The starting design is a 118-residue nanobody modelled against an OST-HTH/LOTUS domain-containing protein from Sphingomonadales, with CDR2 over the end of a helix and the following loop, and CDR3 along the adjoining strand. Every structure and outcome here is a computed prediction about the interface, not a measurement.

Target: PASPPTAAAAAAAPAPAGTGAAVDPEVVRLLIDAYDEAKRDERGFVALGPVGQRVGNRSSFDVRNYGFKRLSDLVAAIPNFTTEVREGGQTWIKRIR

Starting nanobody: QVQLVESGGGLVQPGGSLRLSCVDSRSFFSNYIRNWYRQAPGKERELVAALSFAGITMYADSVKGRFTISRDNAKNTVYLQMRDLKPEDTAVYYCNLRRATGEPAEPWGQGTQVTVSS

This is the structural model for those sequences.
Amino acid sequence: PASPPTAAAAAAAPAPAGTGAAVDPEVVRLLIDAYDEAKRDERGFVALGPVGQRVGNRSSFDVRNYGFKRLSDLVAAIPNFTTEVREGGQTWIKRIR
Amino acid sequence: QVQLVESGGGLVQPGGSLRLSCVDSRSFFSNYIRNWYRQAPGKERELVAALSFAGITMYADSVKGRFTISRDNAKNTVYLQMRDLKPEDTAVYYCNLRRATGEPAEPWGQGTQVTVSS
């Protein structure tokens, strides 16, 4: 295995890279802007794919810079959206008000 | 005792400060988003602040810059530090947990009363 169960003992000098330690407020703003521009369904949900494309077209955004493998994981970790998985495994998001 | 217990409310003068606490009686790490809501008499319950398991925060515009949500993982406690309190902040404050994905929100606790009056 690459590391012990706790990374706190490794190296000891720098603060450990933690989940969500620095999701940039600008990224959250980009997600909100993309959500606001997308066509919402009757329940207020938008498919995550188009949202992600809009963010990616407008920035050098990469979820891996924030410790996430997928955009759906990042969106699930911020308080601004609720997520819903629909048929076919597609993630849909709705802004929390 | 109960799953979520709010405390720290009270009577305070305008401009004053209070720190609210919410304790999860079960000892486990959480993938939940931690929320503070408030409800004034005759009004709908409104979201005041949220803190995700990843440390990301959200605040209502009416409290931004005055309220701070935080947590103490060792104590399974979420705090709401309220500064520069105003009469319009008078309400019962509730903490609530929700999952980021399709699961129902946790039930509401009994809340803690905050009264801002001269």
């Amino acid at each position: 295995p690459a590391s012990p169960p706790t990374a706190a003992a490794a190296a000891a000098a720098p603060a450990p890279a933690g989940t969500g330690a620095a999701v940039d407020p600008e990224v959250v703003r980009l997600l909100i802007d993309a959500y606001d521009e997308a066509k919402r369904d009757e329940r207020g949900f938008v498919a995550l794919g188009p949202v992600g494309q809009r963010v990616g077209n407008r920035s050098s955004f990469d979820v891996r810079n924030y410790g996430f493998k997928r955009l759906s994981d990042l969106v699930a970790a911020i308080p601004n959206f609720t997520t819903e998985v629909r048929e076919g495994g597609q993630t849909w998001i709705k802004r929390i008000r | 005792q109960v799953q979520l217990v709010e405390s720290g409310g009270g009577l305070v003068q305008p401009g004053g400060s209070l720190r609210l606490s919410c304790v999860d009686s079960r000892s486990f790490f959480s993938n939940y988003i931690r929320n503070w809501y408030r409800q004034a008499p005759g009004k709908e319950r409104e979201l005041v602040a949220a803190l995700s398991f990843a440390g990301i925060t959200m605040y209502a515009d009416s409290v931004k810059g005055r309220f701070t949500i935080s947590r103490d993982n060792a104590k399974n406690t979420v705090y709401l530090q309220m500064r520069d309190l105003k009469p319009e902040d008078t309400a019962v404050y509730y903490c609530n947990l929700r999952r980021a994905t399709g699961e129902p929100a946790e039930p509401w606790g009994q809340g803690t009363q905050v009264t801002v009056s001269s």

Numbering is sequential along each chain, and residues are the binder's unless marked as the target's. Ile33, Ala50, Ile56 and Met58 gather around target Pro79. Ser52 hydrogen-bonds to the backbone of target Ala77, and Phe53 rests against that alanine. Arg98 bonds to the backbone of target Pro79 and Phe81, while Ala100 pairs its main chain with that of target Thr83.

The first step is S52W + A100T. Besides their hydrogen bonds, Ser52 touches target Ile78 and Ala100 touches target Ala76. The variant ranks far lower and has no reliable binding pose. Either larger side chain could crowd a close approach to the target backbone.

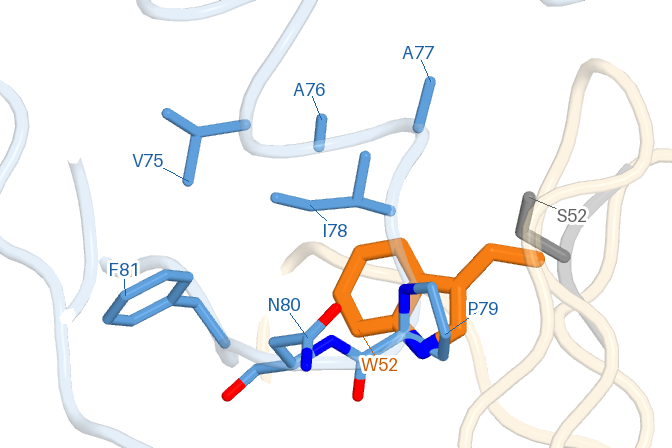
S52W overlaid on the earlier pose near target Ala77, Ile78 and Pro79, with the old side chain gray, the new one orange and target residues blue. Each close-up shows one of several predicted models, with close polar atoms joined by dashes; the text goes by what most predictions agree on, which may be fewer bonds.

A54S + I56V alters an alanine that grazes target Ala77 and an isoleucine lying across target Val23, Ala77, Ile78 and Pro79. Predicted binding is sharply reduced, and the nanobody cannot be placed confidently. Added polarity or lost hydrophobic surface might be responsible.

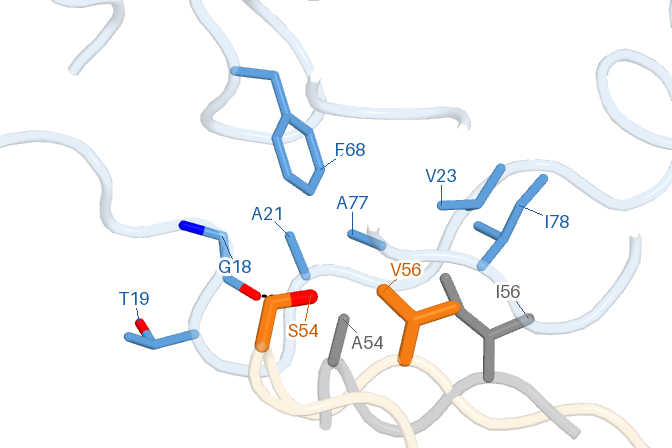
A54S + I56V beside target Val23, Phe68, Ala77 and Ile78.

In N31R + A100P, Asn31 has no steady partner, while Ala100 sits against target Ala76 and Thr83. This design ranks higher and becomes the running best. Pro100 keeps the packing and main-chain pairing, and its other backbone hydrogen bond moves from target Thr83 to Thr82; Arg31 finds no steady contact. Proline may stiffen CDR3 in a useful shape, though either replacement could account for the gain.

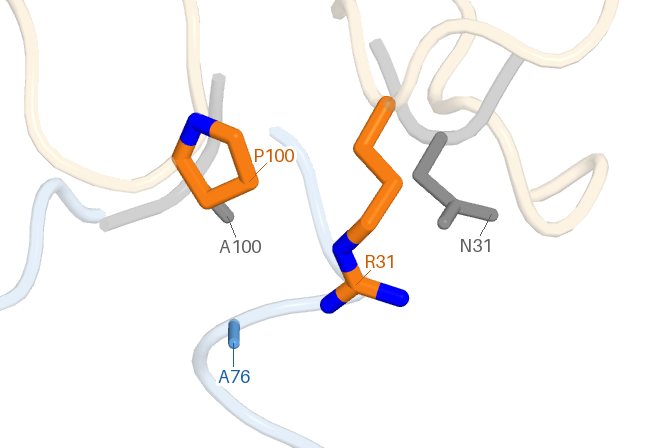
N31R + A100P with target Ala76.

F53S + P100F replaces the aromatic ring on target Ala76 and Ala77, along with the new proline beside target Ala76. The modelled interaction gets much weaker, with no dependable pose. Serine would leave the two methyl groups less covered, and phenylalanine may be too bulky beside the strand.

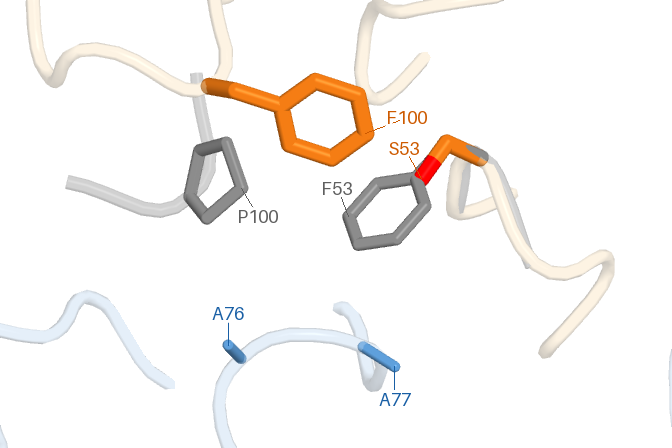
F53S + P100F overlaid on the earlier pose at target Ala76 and Ala77.

F53L + G102T exchanges the same ring for an aliphatic side chain and alters a glycine whose backbone bonds to target Thr82. The pair ranks far below the running best and yields no convincing complex. Leucine may cover the helix poorly, or the loop may need glycine's flexibility.

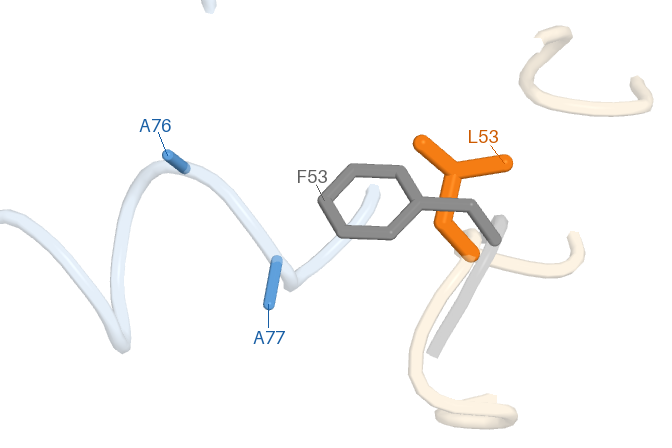
F53L on the earlier pose, next to target Ala76 and Ala77.

Next comes R98K + T101S. Arg98 bonds to the target backbone and leans on target Ile96; Thr101 only brushes target Thr82 and Thr83. Predicted binding falls steeply, leaving the pose uncertain. Lysine keeps the charge, but probably cannot bridge two backbone carbonyls as the broad guanidinium group does.

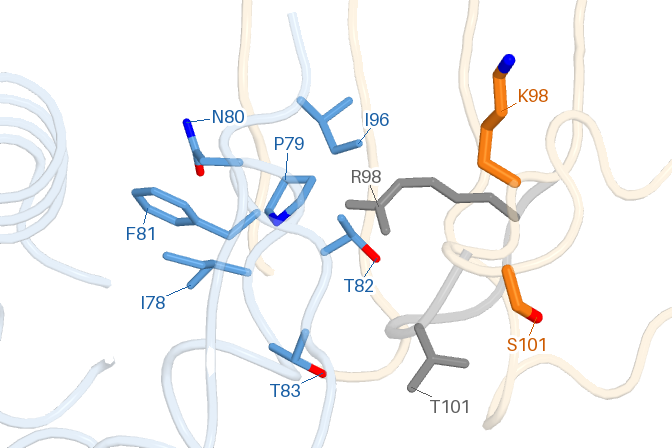
R98K + T101S on the earlier pose, near target Pro79, Phe81, Thr82 and Ile96.

P104L + A105L changes two CDR3 residues with no regular target contact. Predicted binding is improved, and both leucines are carried forward. Neither engages the target steadily, but the pose shifts: Ser52 now meets target Ala77 through packing as well, and Met58 reaches target Ile96. Hydrogen bonds from Arg98 to target Phe81, and from Pro100 and Gly102 to target Thr82, are lost. The benefit may come through loop shape, since these contacts alone do not explain it.

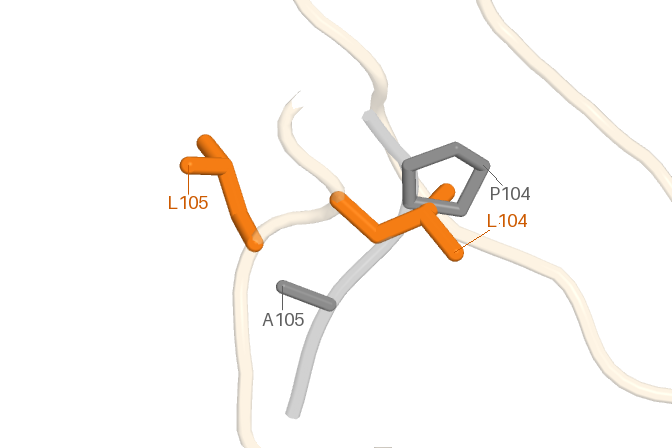
P104L + A105L, with the old binder overlaid on the new pose and no target residue close enough to draw.

I33V removes one methyl group from a side chain touching target Pro79. It ranks far lower, with no trustworthy pose. Because the replacement stands alone, it suggests that isoleucine's full reach is needed to enclose the proline ring.

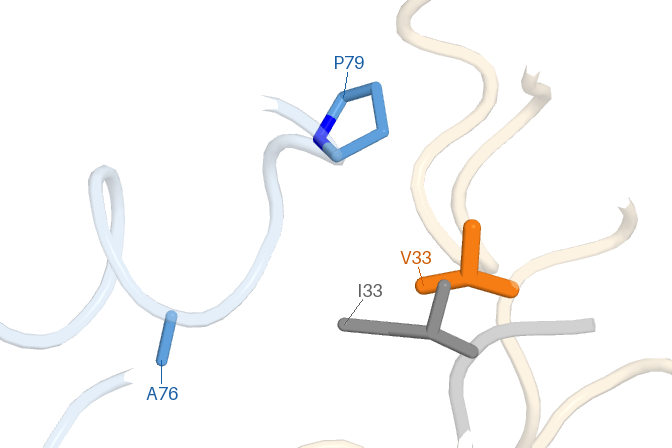
I33V near target Ala76 and Pro79.

F28W + I56V enlarges Phe28, which has no steady contact, and shortens the isoleucine spanning target Val23 and Ala77 through Pro79. Predicted binding is essentially unchanged, so the running best stays. Val56 loses only target Ala77, which Ala54 picks up, while Ser52 moves its packing to target Ile78. This tolerance casts suspicion on A54S in the earlier pair, although the background differs.

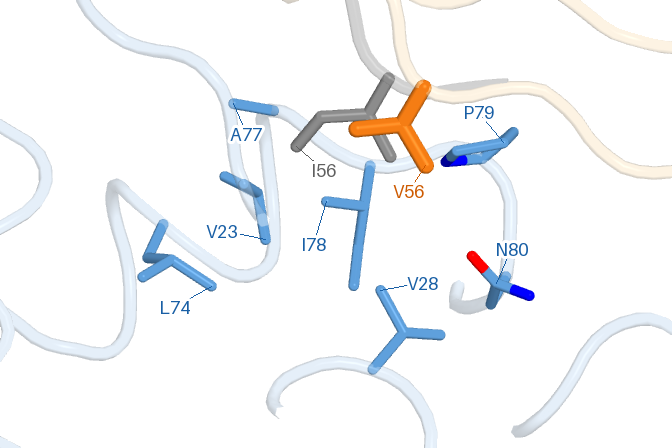
I56V among target Val23, Ala77, Ile78 and Pro79.

F28L + R98K pairs that same noncontacting position with the arginine, now on target Pro79 and Ile96. The modelled interaction is much weaker, and no clear pose emerges. Both lysine variants have fared badly, which implicates the loss of arginine without isolating it.

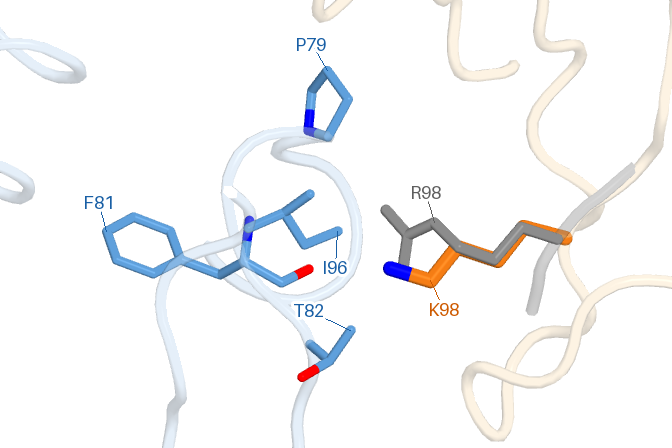
R98K on the earlier pose, facing target Pro79, Phe81 and Ile96.

S52T adds a methyl group to the serine that touches and hydrogen-bonds to target Ala77. The design drops far down the ranking and lacks a reliable pose. Threonine retains the hydroxyl, so the likely trouble is a branched side chain in a tight space.

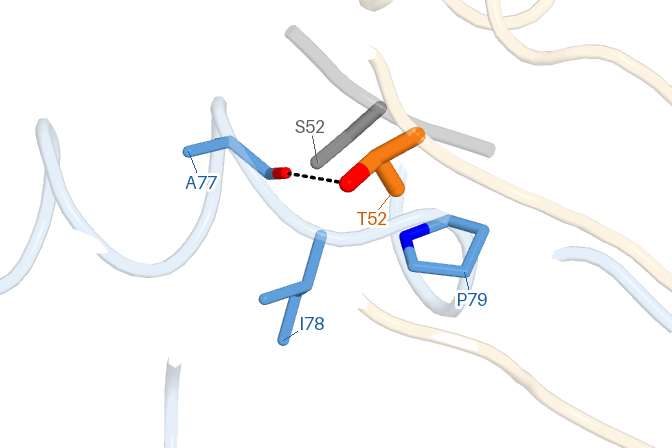
S52T beside target Ala77, Ile78 and Pro79.

R31N + T101I concerns two marginal contacts: Arg31 now skims target Asp73 and Ala76, and Thr101 skims target Thr82 and Thr83. Predicted binding is greatly reduced. Asn31 has no steady partner, and Ile101 remains peripheral. The pose shifts, gaining hydrogen bonds to the target strand but losing the packing of Ser52 on target Ala77 and Met58 on target Ile96. Lost attraction to target Asp73 might matter, but the contacts do not explain so large a drop.

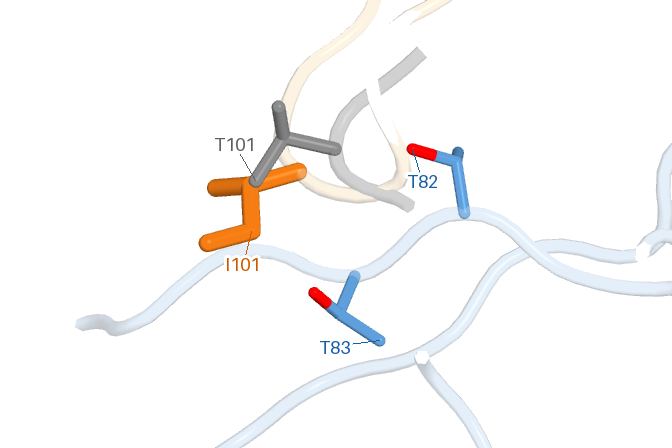
T101I alongside target Thr82 and Thr83.

With I33V + F53M, the residues replaced are those on target Pro79 and on target Ala76 and Ala77, respectively. The variant ranks far lower and cannot be placed with confidence. I33V did that by itself, so little can be inferred about methionine.

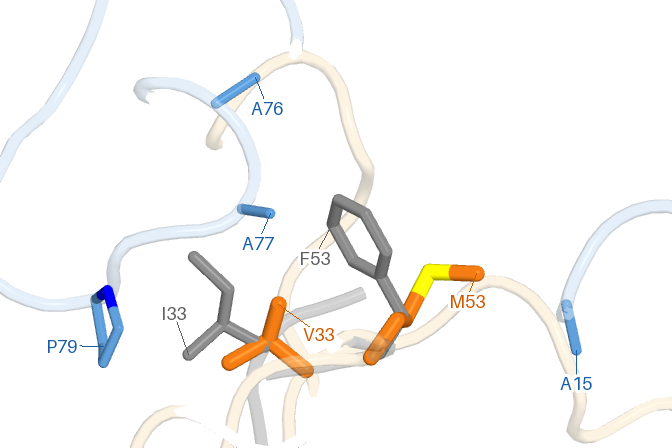
I33V + F53M on the earlier pose, with target Ala76, Ala77 and Pro79.

A54V + P100A enlarges an alanine lightly touching target Gly18, Phe68 and Ala77, and reverts the proline on target Ala76 and Thr83. The modelled interaction weakens greatly, with no settled pose. Crowding at position 54 and a looser CDR3 are both plausible causes.

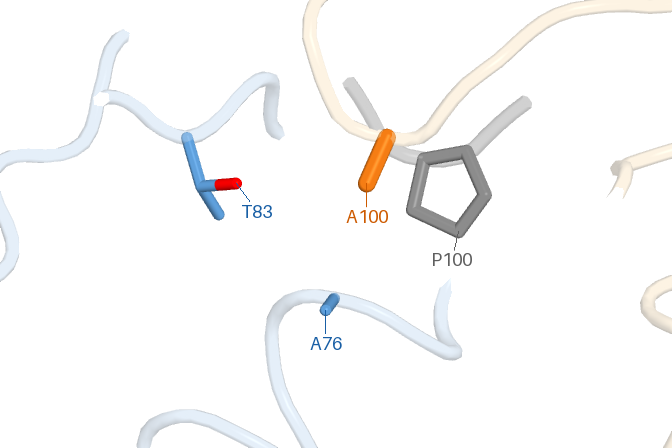
P100A near target Ala76 and Thr83.

F53W widens the ring lying on target Ala76 and Ala77. The modelled interaction gets stronger, making this the running best. Trp53 covers the same alanines, Ser52 gains contact with target Pro79, and Arg98 recovers its bond to target Phe81, while Met58 leaves target Ile96. Small alanine side chains offer a shallow surface, which the broad indole probably covers more fully.

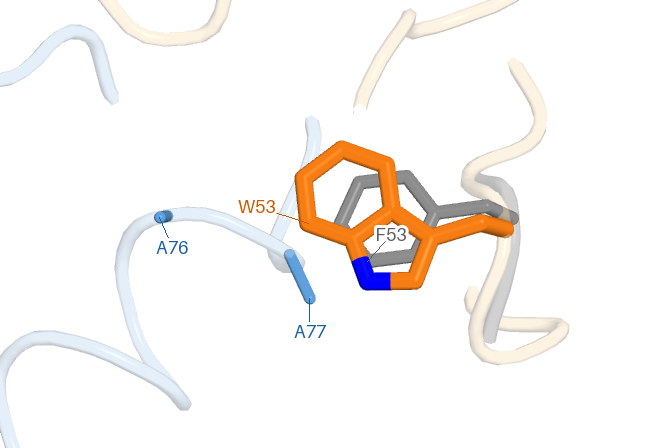
F53W against target Ala76 and Ala77.

F28I + E106S replaces two residues without persistent target contacts. It ranks about level and is not kept. Neither new side chain finds a steady partner, although the pose shifts and Arg98 slips off target Ile96. These positions appear to contribute little directly.

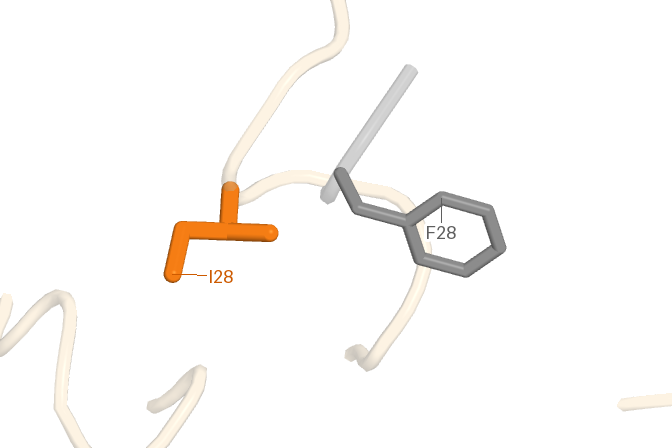
F28I, with no target residue near enough to draw.

The best design overall is N31R + F53W + A100P + P104L + A105L, which ranks far above the start and has a confidently predicted interface.

Its sequence: QVQLVESGGGLVQPGGSLRLSCVDSRSFFSRYIRNWYRQAPGKERELVAALSWAGITMYADSVKGRFTISRDNAKNTVYLQMRDLKPEDTAVYYCNLRRPTGELLEPWGQGTQVTVSS

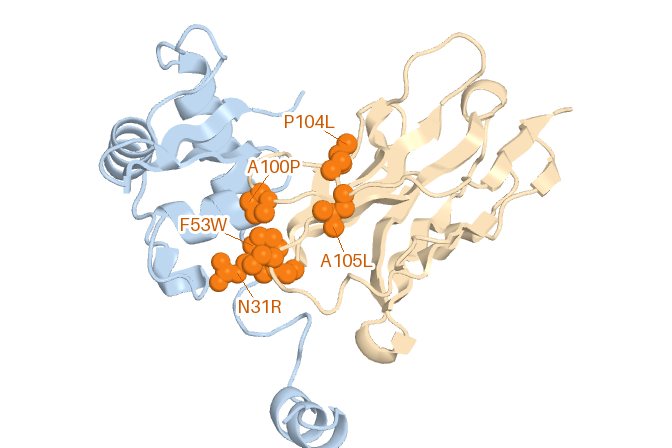
The whole final complex, with the target pale blue, the binder pale orange and side chains that differ from the start as orange spheres.

Against this target, the predictions favor a close hydrophobic fit around target Pro79, supplied by Ile33, Ala50, Ile56 and Met58. Position 33 appears to need isoleucine's length, whereas 56 can accept valine in at least one setting. They also favor a broad aromatic at 53, with tryptophan the best tried, over target Ala76 and Ala77. The polar contacts go to the target's backbone: a small serine at 52 for target Ala77, arginine at 98 for target Pro79 and Phe81, and the main chain of Pro100 for target Thr83. Leucines at 104 and 105 seem to help indirectly, as a pair. The clearest things to avoid are extra bulk at 52 and shortening at 33. Paired replacements argue, less firmly, against lysine at 98, nonaromatic residues at 53, and larger side chains at 54, 100 or 102.